The target is the ribosomal protein S18-alanine N-acetyltransferase of Vagococcus. The site spans several strands, the surrounding loops and part of a helix, and mixes charged, aromatic and aliphatic side chains.

Target sequence: MMYEKIDLEDTSHRLLSEKLLELSEQAYPHGSPWNVSQFEQEWSLPYSHLWLAYDQQQVIGFLNIHVLADEAEVMNIAVLPSYRGQKVAQTLFKYSLDFCQSVEVSRMFLEVRVTNWSAKHLYQKVGFNVIGTRKQYYAHPTEDGEIMEIKLNKVKT

Starting minibinder, 82 residues: GRVHLEARADRDRLEIIVEYRGERERFVAEPGRVRRSDLGNLRIRAYSSRADAYIIVREAEEPGYYFHLEANGERLSADIDL

Predicted complex (target, then binder):
């Protein structure tokens, strides 16, 4: 497995977006939540950061975060179903958290459906803790969301 | 749903007024900090520096909309369909 932070200023946004759309269509139970144009818009944002996971030359997973000031937020994470249980998502988080540490991010947030037990288990293994609830936050179906947070050490010399 | 957004970005602060589903909220982001606010199911994040301001407006799982203002008194008025 190889992991890479993508230089979004030096990458074709259309080709990248087509690749990640194809992956997301396979990874999410109801298909990709984003279309190719929405992915393209994401890569133009100055606070967007992206890691890819590879098996040889095949992209098998990705993690997309926003970094603003001293805070980060998970926007997307997906791993091909055939690569689940191989710590791909955990490793993507490791690289993203190392980057966040290097740019003095103090905390990372994410949101998850209250019934998404497998995702919550993964996030807890990474070190996230539940810090709140958003009532009726999700649709189709209507469901509460949980807010999870991981705190990072601010000082490393 | 439909969102109405008004903002003004000054060097010292970012002022935002949001209207969503008949509710209206005003809040301020100070330079150097992310301000997070909710209006029903709408998430709003705002960040101001001494040069730039960003406003991100979204509902769950949607990519959302982002706006950039220069922190020189620039104003924004926008209508968004989510």
């Amino acid at each position: 497995m190889m992991y890479e932070k993508i230089d979004l200023e030096d990458t074709s946004h259309r080709l990248l977006s087509e690749k990640l759309l194809e992956l997301s269509e396979q990874a999410y139970p109801h298909g990709s939540p984003w279309n190719v144009s929405q992915f393209e818009q994401e890569w133009s944002l100055p606070y967007s950061h992206l890691w890819l996971a590879y098996d040889q030359q095949q992209v098998i997973g990705f993690l997309n975060i926003h970094v603003l000031a001293d805070e980060a937020e998970v926007m997307n994470i997906a791993v091909l179903p055939s690569y689940r249980g191989q710590k791909v998502a955990q490793t993507l988080f490791k690289y993203s958290l190392d980057f966040c540490q290097s740019v003095e991010v103090s905390r990372m947030f994410l949101e998850v459906r209250v019934t998404n037990w497998s995702a919550k288990h993964l996030y807890q293994k990474v070190g996230f803790n539940v810090i709140g609830t958003r009532k009726q936050y999700y649709a189709h179906p209507t469901e509460d969301g949980e807010i999870m947070e991981i705190k990072l050490n601010k000082v490393k010399t | 749903g439909r969102v109405h957004l008004e903002a003004r970005a000054d060097r010292d602060r970012l002022e935002i007024i949001v209207e969503y589903r008949g509710e209206r909220e005003r809040f301020v982001a100070e330079p150097g900090r992310v301000r997070r606010s909710d209006l029903g199911n709408l998430r709003i994040r705002a960040y101001s520096s001494r040069a730039d301001a960003y406003i991100i407006v979204r509902e769950a799982e949607e990519p959302g909309y982002y706006f950039h203002l220069e922190a020189n008194g620039e104003r924004l008025s926008a209508d968004i369909d989510l």

All structures and binding effects here are computed, and none has been tested experimentally. Each candidate is built from, and compared with, the best design so far, called the incumbent.

## Candidate 1

What does Tyr66Asn, on binder strand 7, do?

Prediction: It is predicted to improve binding greatly and is carried forward. Tyrosine rested against target Leu45 and Tyr47. Asparagine keeps the leucine contact and hydrogen-bonds to target Tyr47, suggesting that a small polar partner suits this spot. Binder Ala60 also gains a backbone hydrogen bond to target Tyr137.

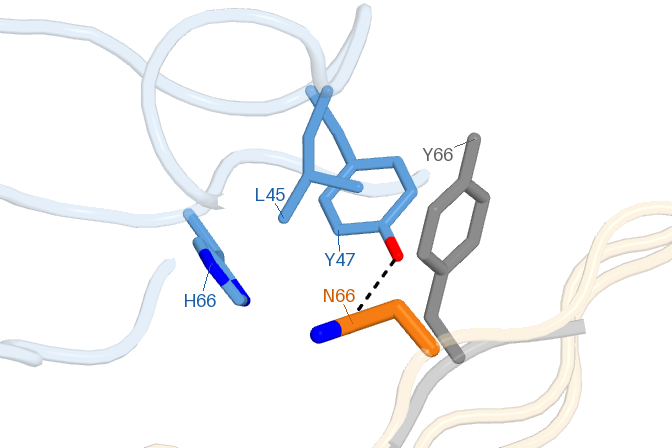
Tyr66Asn, with the old side chain gray, the new one orange, and target Leu45, Tyr47 and His66 blue. Dashes in these pictures mark polar contacts in a single prediction; the discussion ignores those that don't recur across predictions.

## Candidate 2

How do Arg8Tyr, Asp38Leu and Ala60Pro fare together?

Prediction: They are predicted to impair binding severely. Binder Arg8 had no steady contact, Asp38 paired with target Arg134, and Ala60 lay against target Tyr137 and Tyr138. The candidate cannot be placed reliably, so contacts cannot identify the cause.

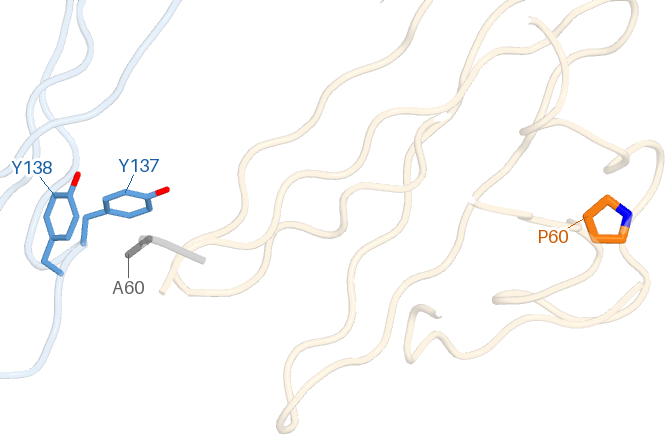
Ala60Pro, overlaid on the incumbent's pose, beside target Tyr137 and Tyr138.

## Candidate 3

What follows from Val34Ala, Tyr47Leu and Asn66Tyr?

Prediction: The candidate is predicted to bind much more weakly. Binder Ala34 only grazes target Leu68, where valine packed, and binder Leu47 reaches Leu68 but no longer target Ala69. Restoring Tyr66 removes the hydrogen bond to target Tyr47, which probably contributes, given candidate 1.

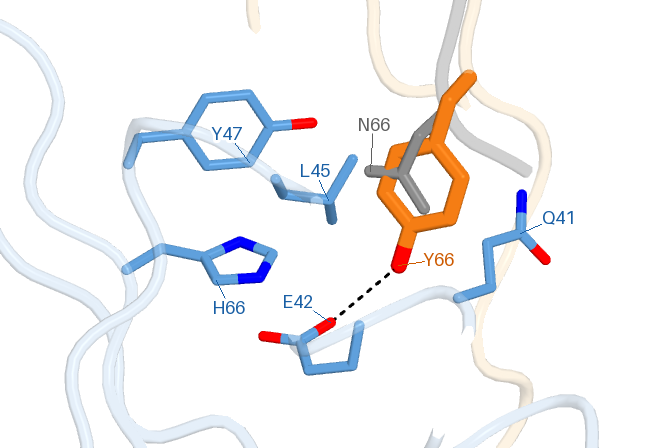
Asn66Tyr among target Leu45, Tyr47 and His66.

## Candidate 4

What happens with Arg45Met, Tyr47Ala and Pro63Met?

Prediction: This set is predicted to impair binding. On binder strand 5, Met45 loses arginine's salt bridge to target Glu73 and hydrogen bond to target His66, while Ala47 loses target Ala69. In the binder loop, Met63 adds contacts with target Gln41 and Glu42, apparently too little compensation.

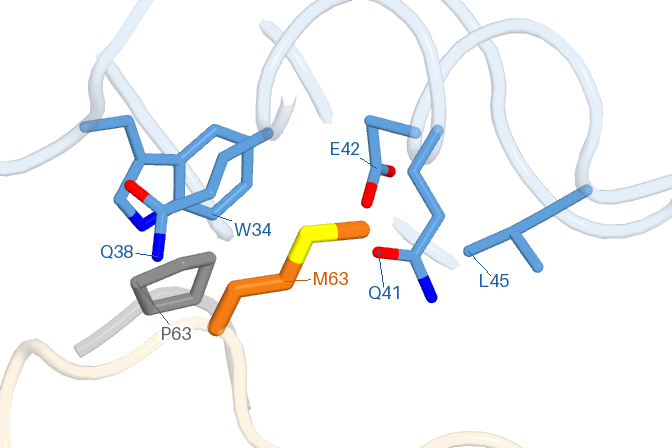
Pro63Met near target Trp34, Gln38, Gln41 and Glu42.

## Candidate 5

How do Val34Ala, Arg35Asn and Asn66Tyr affect binding?

Prediction: The design is predicted to bind more weakly. Binder position 34 trades target Leu68 for contact with Glu71 and a backbone hydrogen bond to Asp70. Binder position 35 has no steady contact either way. Tyr66 again forfeits the hydrogen bond to target Tyr47, a likely cost.

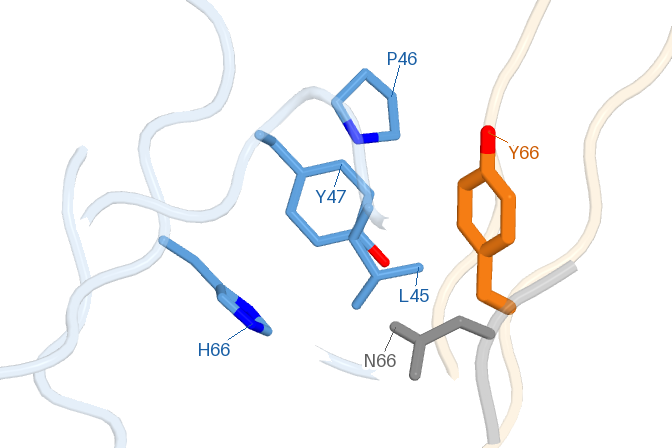
Asn66Tyr beside target Leu45, Pro46 and Tyr47.

## Candidate 6

What does the loop substitution Gly64Pro do alone?

Prediction: Binding is predicted to be essentially unchanged, so the incumbent stays. Proline meets target Trp34 and Met75, where glycine made no lasting contact. Binder Arg36, however, loses its salt bridge to target Glu73, and the effects may cancel.

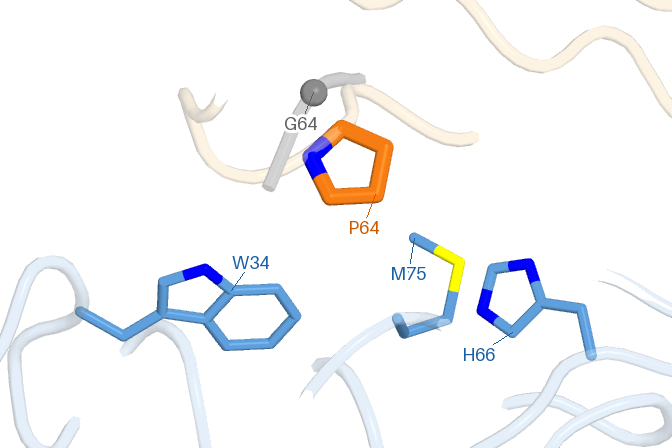
Gly64Pro with target Trp34, His66 and Met75.

## Candidate 7

What comes of Asn41Leu, Tyr54His and Glu61Leu?

Prediction: They are predicted to impair binding greatly. Binder Asn41 touched target Tyr137, Tyr54 covered target Pro46 and Tyr47, and Glu61 paired with target Arg113. Leucine cannot form that salt bridge, but without a dependable model of the complex the blame cannot be divided.

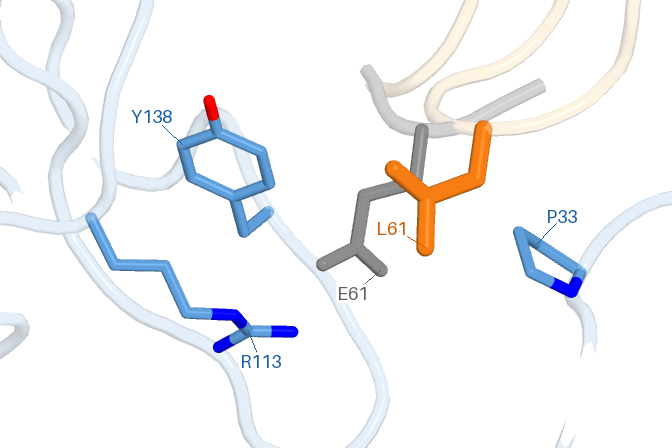
Glu61Leu near target Pro33, Arg113 and Tyr138.

## Candidate 8

How does Ala60Ile, in a binder loop, compare?

Prediction: This candidate is predicted to bind far more weakly. Isoleucine still contacts target Tyr137 and Tyr138, but the backbone hydrogen bond to Tyr137 disappears, as does binder Asn41's contact there. A bulky, branched side chain may fit poorly against these rings.

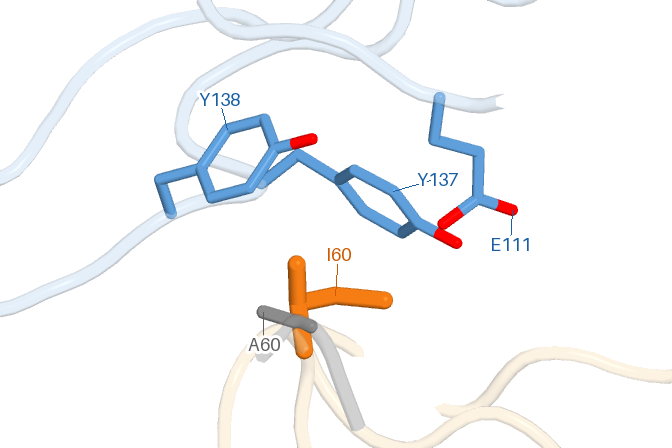
Ala60Ile beside target Glu111, Tyr137 and Tyr138.

## Candidate 9

What is the effect of Asn66Met?

Prediction: It is predicted to impair binding sharply. Methionine lies against target Leu45 and Tyr47 without asparagine's hydrogen bond, and binder Ala60 loses its bond to target Tyr137. Tyrosine behaved similarly, suggesting that packing alone is a poor replacement for the polar contact.

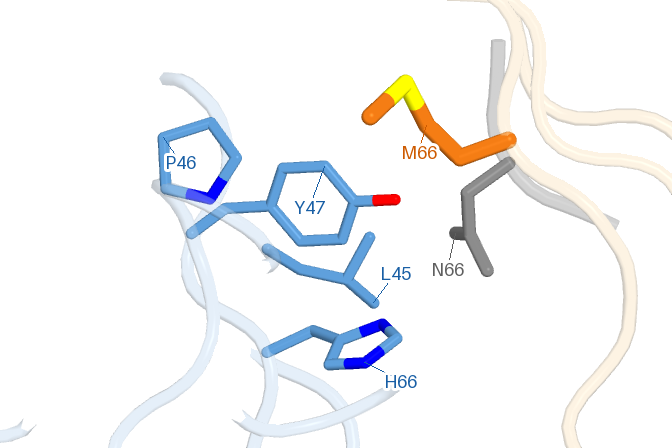
Asn66Met with target Leu45, Pro46, Tyr47 and His66.

## Candidate 10

Where do Arg45Ile, Tyr47Leu and Ala60Lys lead?

Prediction: The binder is predicted to bind much more weakly, and no trustworthy placement emerges. Isoleucine cannot reproduce binder Arg45's polar bonds to target His66 and Glu73. Leucine offers target Leu68 and Ala69 less surface, and lysine may crowd target Tyr137 and Tyr138. Any of these could contribute.

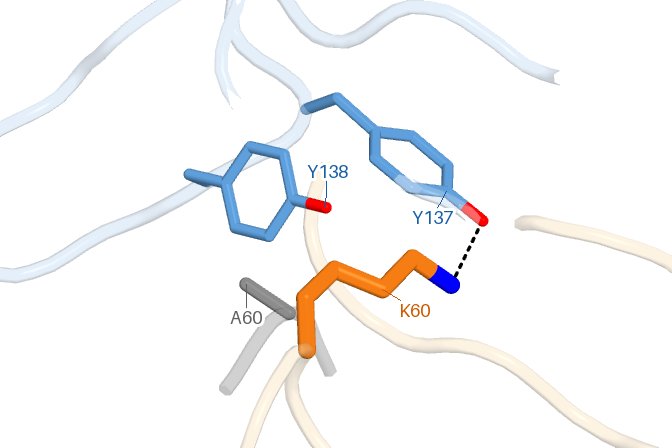
Ala60Lys near target Tyr137 and Tyr138.

## Candidate 11

What about Val34Glu, Arg45Val and Pro63Ser?

Prediction: Together they are predicted to impair binding severely. The new geometry is uncertain, leaving only chemical inference. Binder position 34 becomes charged where it met target Leu68, position 45 loses the charge that matched target Glu73, and position 63 offers target Trp34 less nonpolar surface.

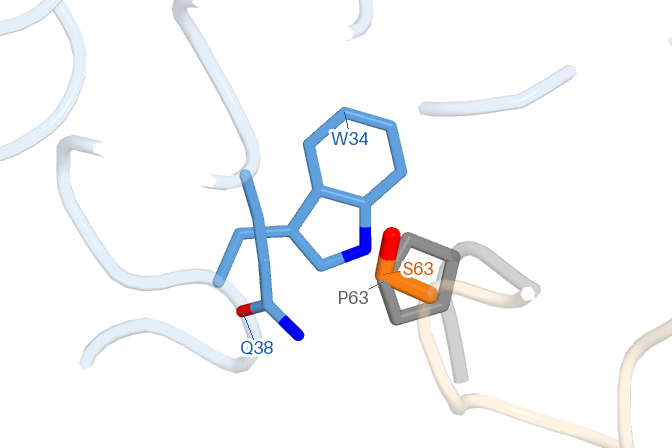
Pro63Ser beside target Trp34 and Gln38.

## Candidate 12

How do Arg43Leu, Arg45Gln and Pro63Tyr perform?

Prediction: The result is predicted to bind more weakly. The two strand 5 substitutions remove salt bridges to target Glu73 and Glu111, although binder Gln45 hydrogen-bonds to Glu73. Binder Tyr63 adds hydrogen bonds to target Glu42, but the lost charge pairing seems to matter more.

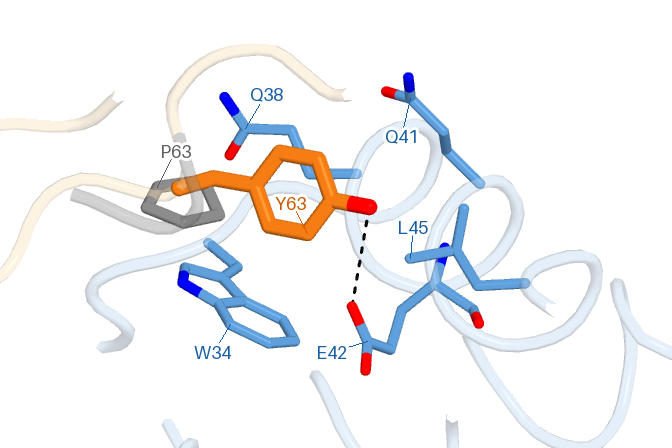
Pro63Tyr among target Trp34, Gln38, Gln41 and Glu42.

## Candidate 13

What do Val34Asn, Asn41Ile and Tyr47Met do?

Prediction: They are predicted to impair binding greatly. Binder Val34 and Tyr47 both leaned on target Leu68, and Asn41 on target Tyr137. Disturbing both patches may be costly, but the modelled complex is too uncertain to tell.

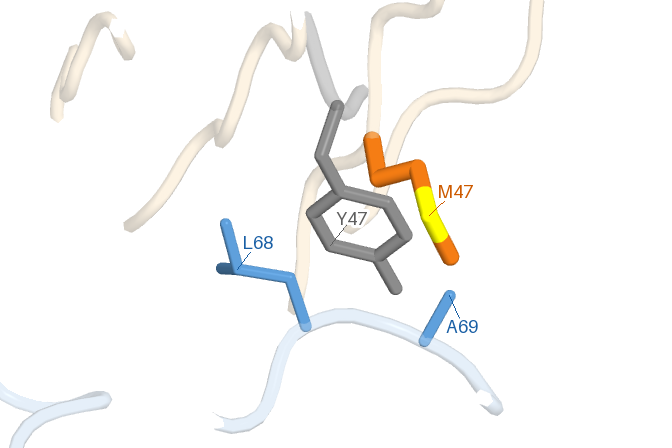
Tyr47Met with target Leu68 and Ala69.

## Candidate 14

What follows from Ser37Glu, Asp38Leu and Gly64Pro?

Prediction: The candidate is predicted to bind more tightly and becomes the incumbent. On binder strand 4, position 37 still has no steady contact, while Leu38 swaps a salt bridge with target Arg134 for packing against it. Binder Pro64 adds nonpolar contact with target Trp34 and Met75. Target Tyr137 gains a hydrogen bond from binder Arg43 and loses the one from Ala60. Gly64Pro alone was neutral, so the gain probably needs at least one of its companions.

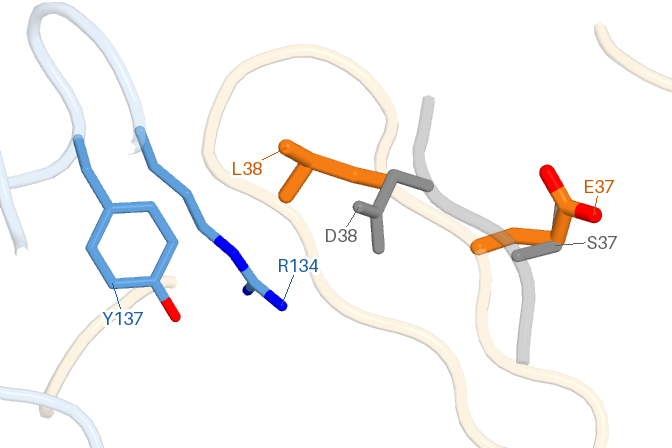
Asp38Leu and Ser37Glu with target Arg134 and Tyr137.

## Candidate 15

How does the loop substitution Glu61Arg fare?

Prediction: It is predicted to impair binding. Contact with target Tyr138 survives, but the salt bridge to target Arg113 is gone, and the two positive charges may repel. Binder Arg45 also loses its hydrogen bond to target His66.

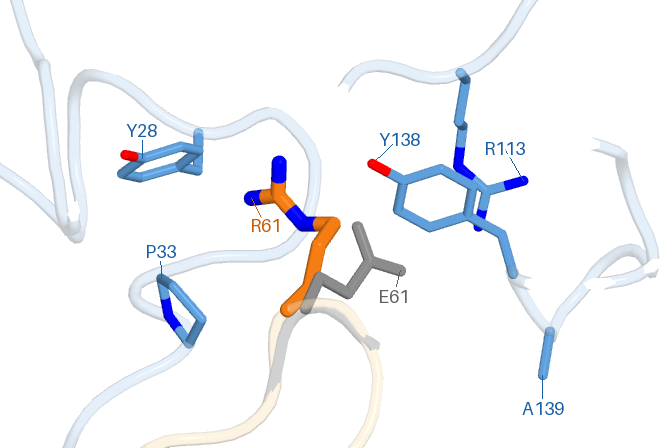
Glu61Arg near target Pro33, Arg113 and Tyr138.

## Candidate 16

What happens with Asn41Trp, Arg58Met and Glu61Met?

Prediction: This design is predicted to bind far more weakly and has no reliable placement. Binder Asn41 hydrogen-bonded to the backbone of target Tyr137, Arg58 brushed the surface around target Met75, and Glu61 paired with target Arg113. Losing that pair plausibly contributes, given candidate 15.

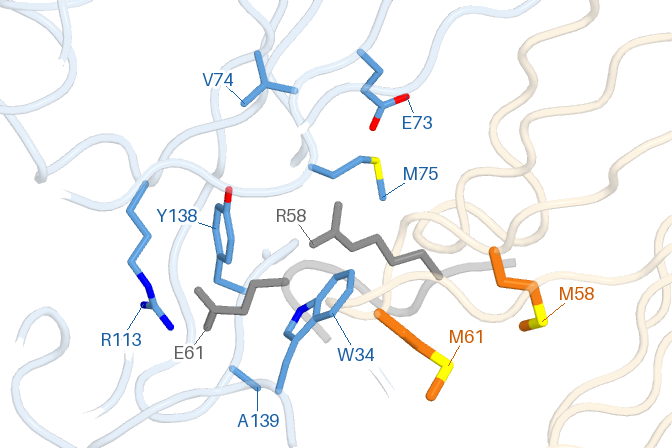
Glu61Met and Arg58Met, overlaid on the incumbent's pose, near target Glu73, Met75, Arg113 and Tyr138.

## Candidate 17

What comes of Ile16Val, Ala60Pro and Pro63Ala?

Prediction: They are predicted to improve binding, and all are kept. Binder Pro60 touches target Tyr137 and Tyr138, where the incumbent's alanine met only Tyr137. Binder Ala63 preserves contact with target Trp34 and Gln38, and position 16 makes no steady contact before or after. Proline's compact ring may suit the tyrosines, though its effect is not isolated. Both Ala60Pro and Asp38Leu appeared in candidate 2, so a poor combination need not condemn its parts.

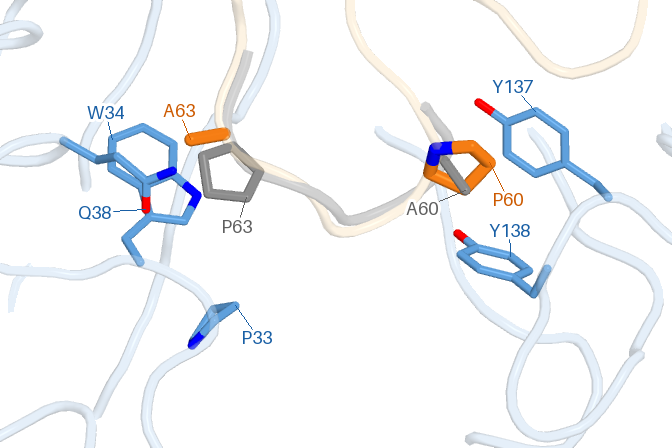
Pro63Ala and Ala60Pro with target Trp34, Gln38, Tyr137 and Tyr138.

## What the target wants

Candidate 17 is the best design overall and is predicted to bind far more tightly than the start. It carries Ile16Val, Ser37Glu, Asp38Leu, Ala60Pro, Pro63Ala, Gly64Pro and Tyr66Asn.

Final sequence: GRVHLEARADRDRLEVIVEYRGERERFVAEPGRVRRELLGNLRIRAYSSRADAYIIVREPEEAPYNFHLEANGERLSADIDL

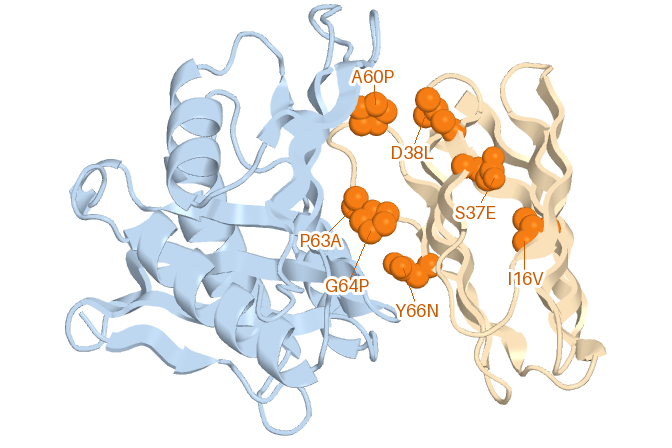
The final complex, with the target pale blue, the binder pale orange and the substituted side chains as orange spheres.

Single substitutions give the clearest guidance. The predictions favor asparagine at binder position 66 to hydrogen-bond with target Tyr47, glutamate at 61 to pair with target Arg113, and a compact residue at 60 against target Tyr137 and Tyr138.

With less certainty, they favor keeping binder Arg43 and Arg45 opposite target Glu111 and Glu73, binder Val34 and Tyr47 on target Leu68, and binder Asn41 beside target Tyr137. Leucine at binder position 38 and proline at 64 are supported as parts of a combination.

The predictions argue against tyrosine or methionine at binder position 66, branched bulk at 60, positive charge at 61, and giving up the strand 5 salt bridges in exchange for extra contacts at 63.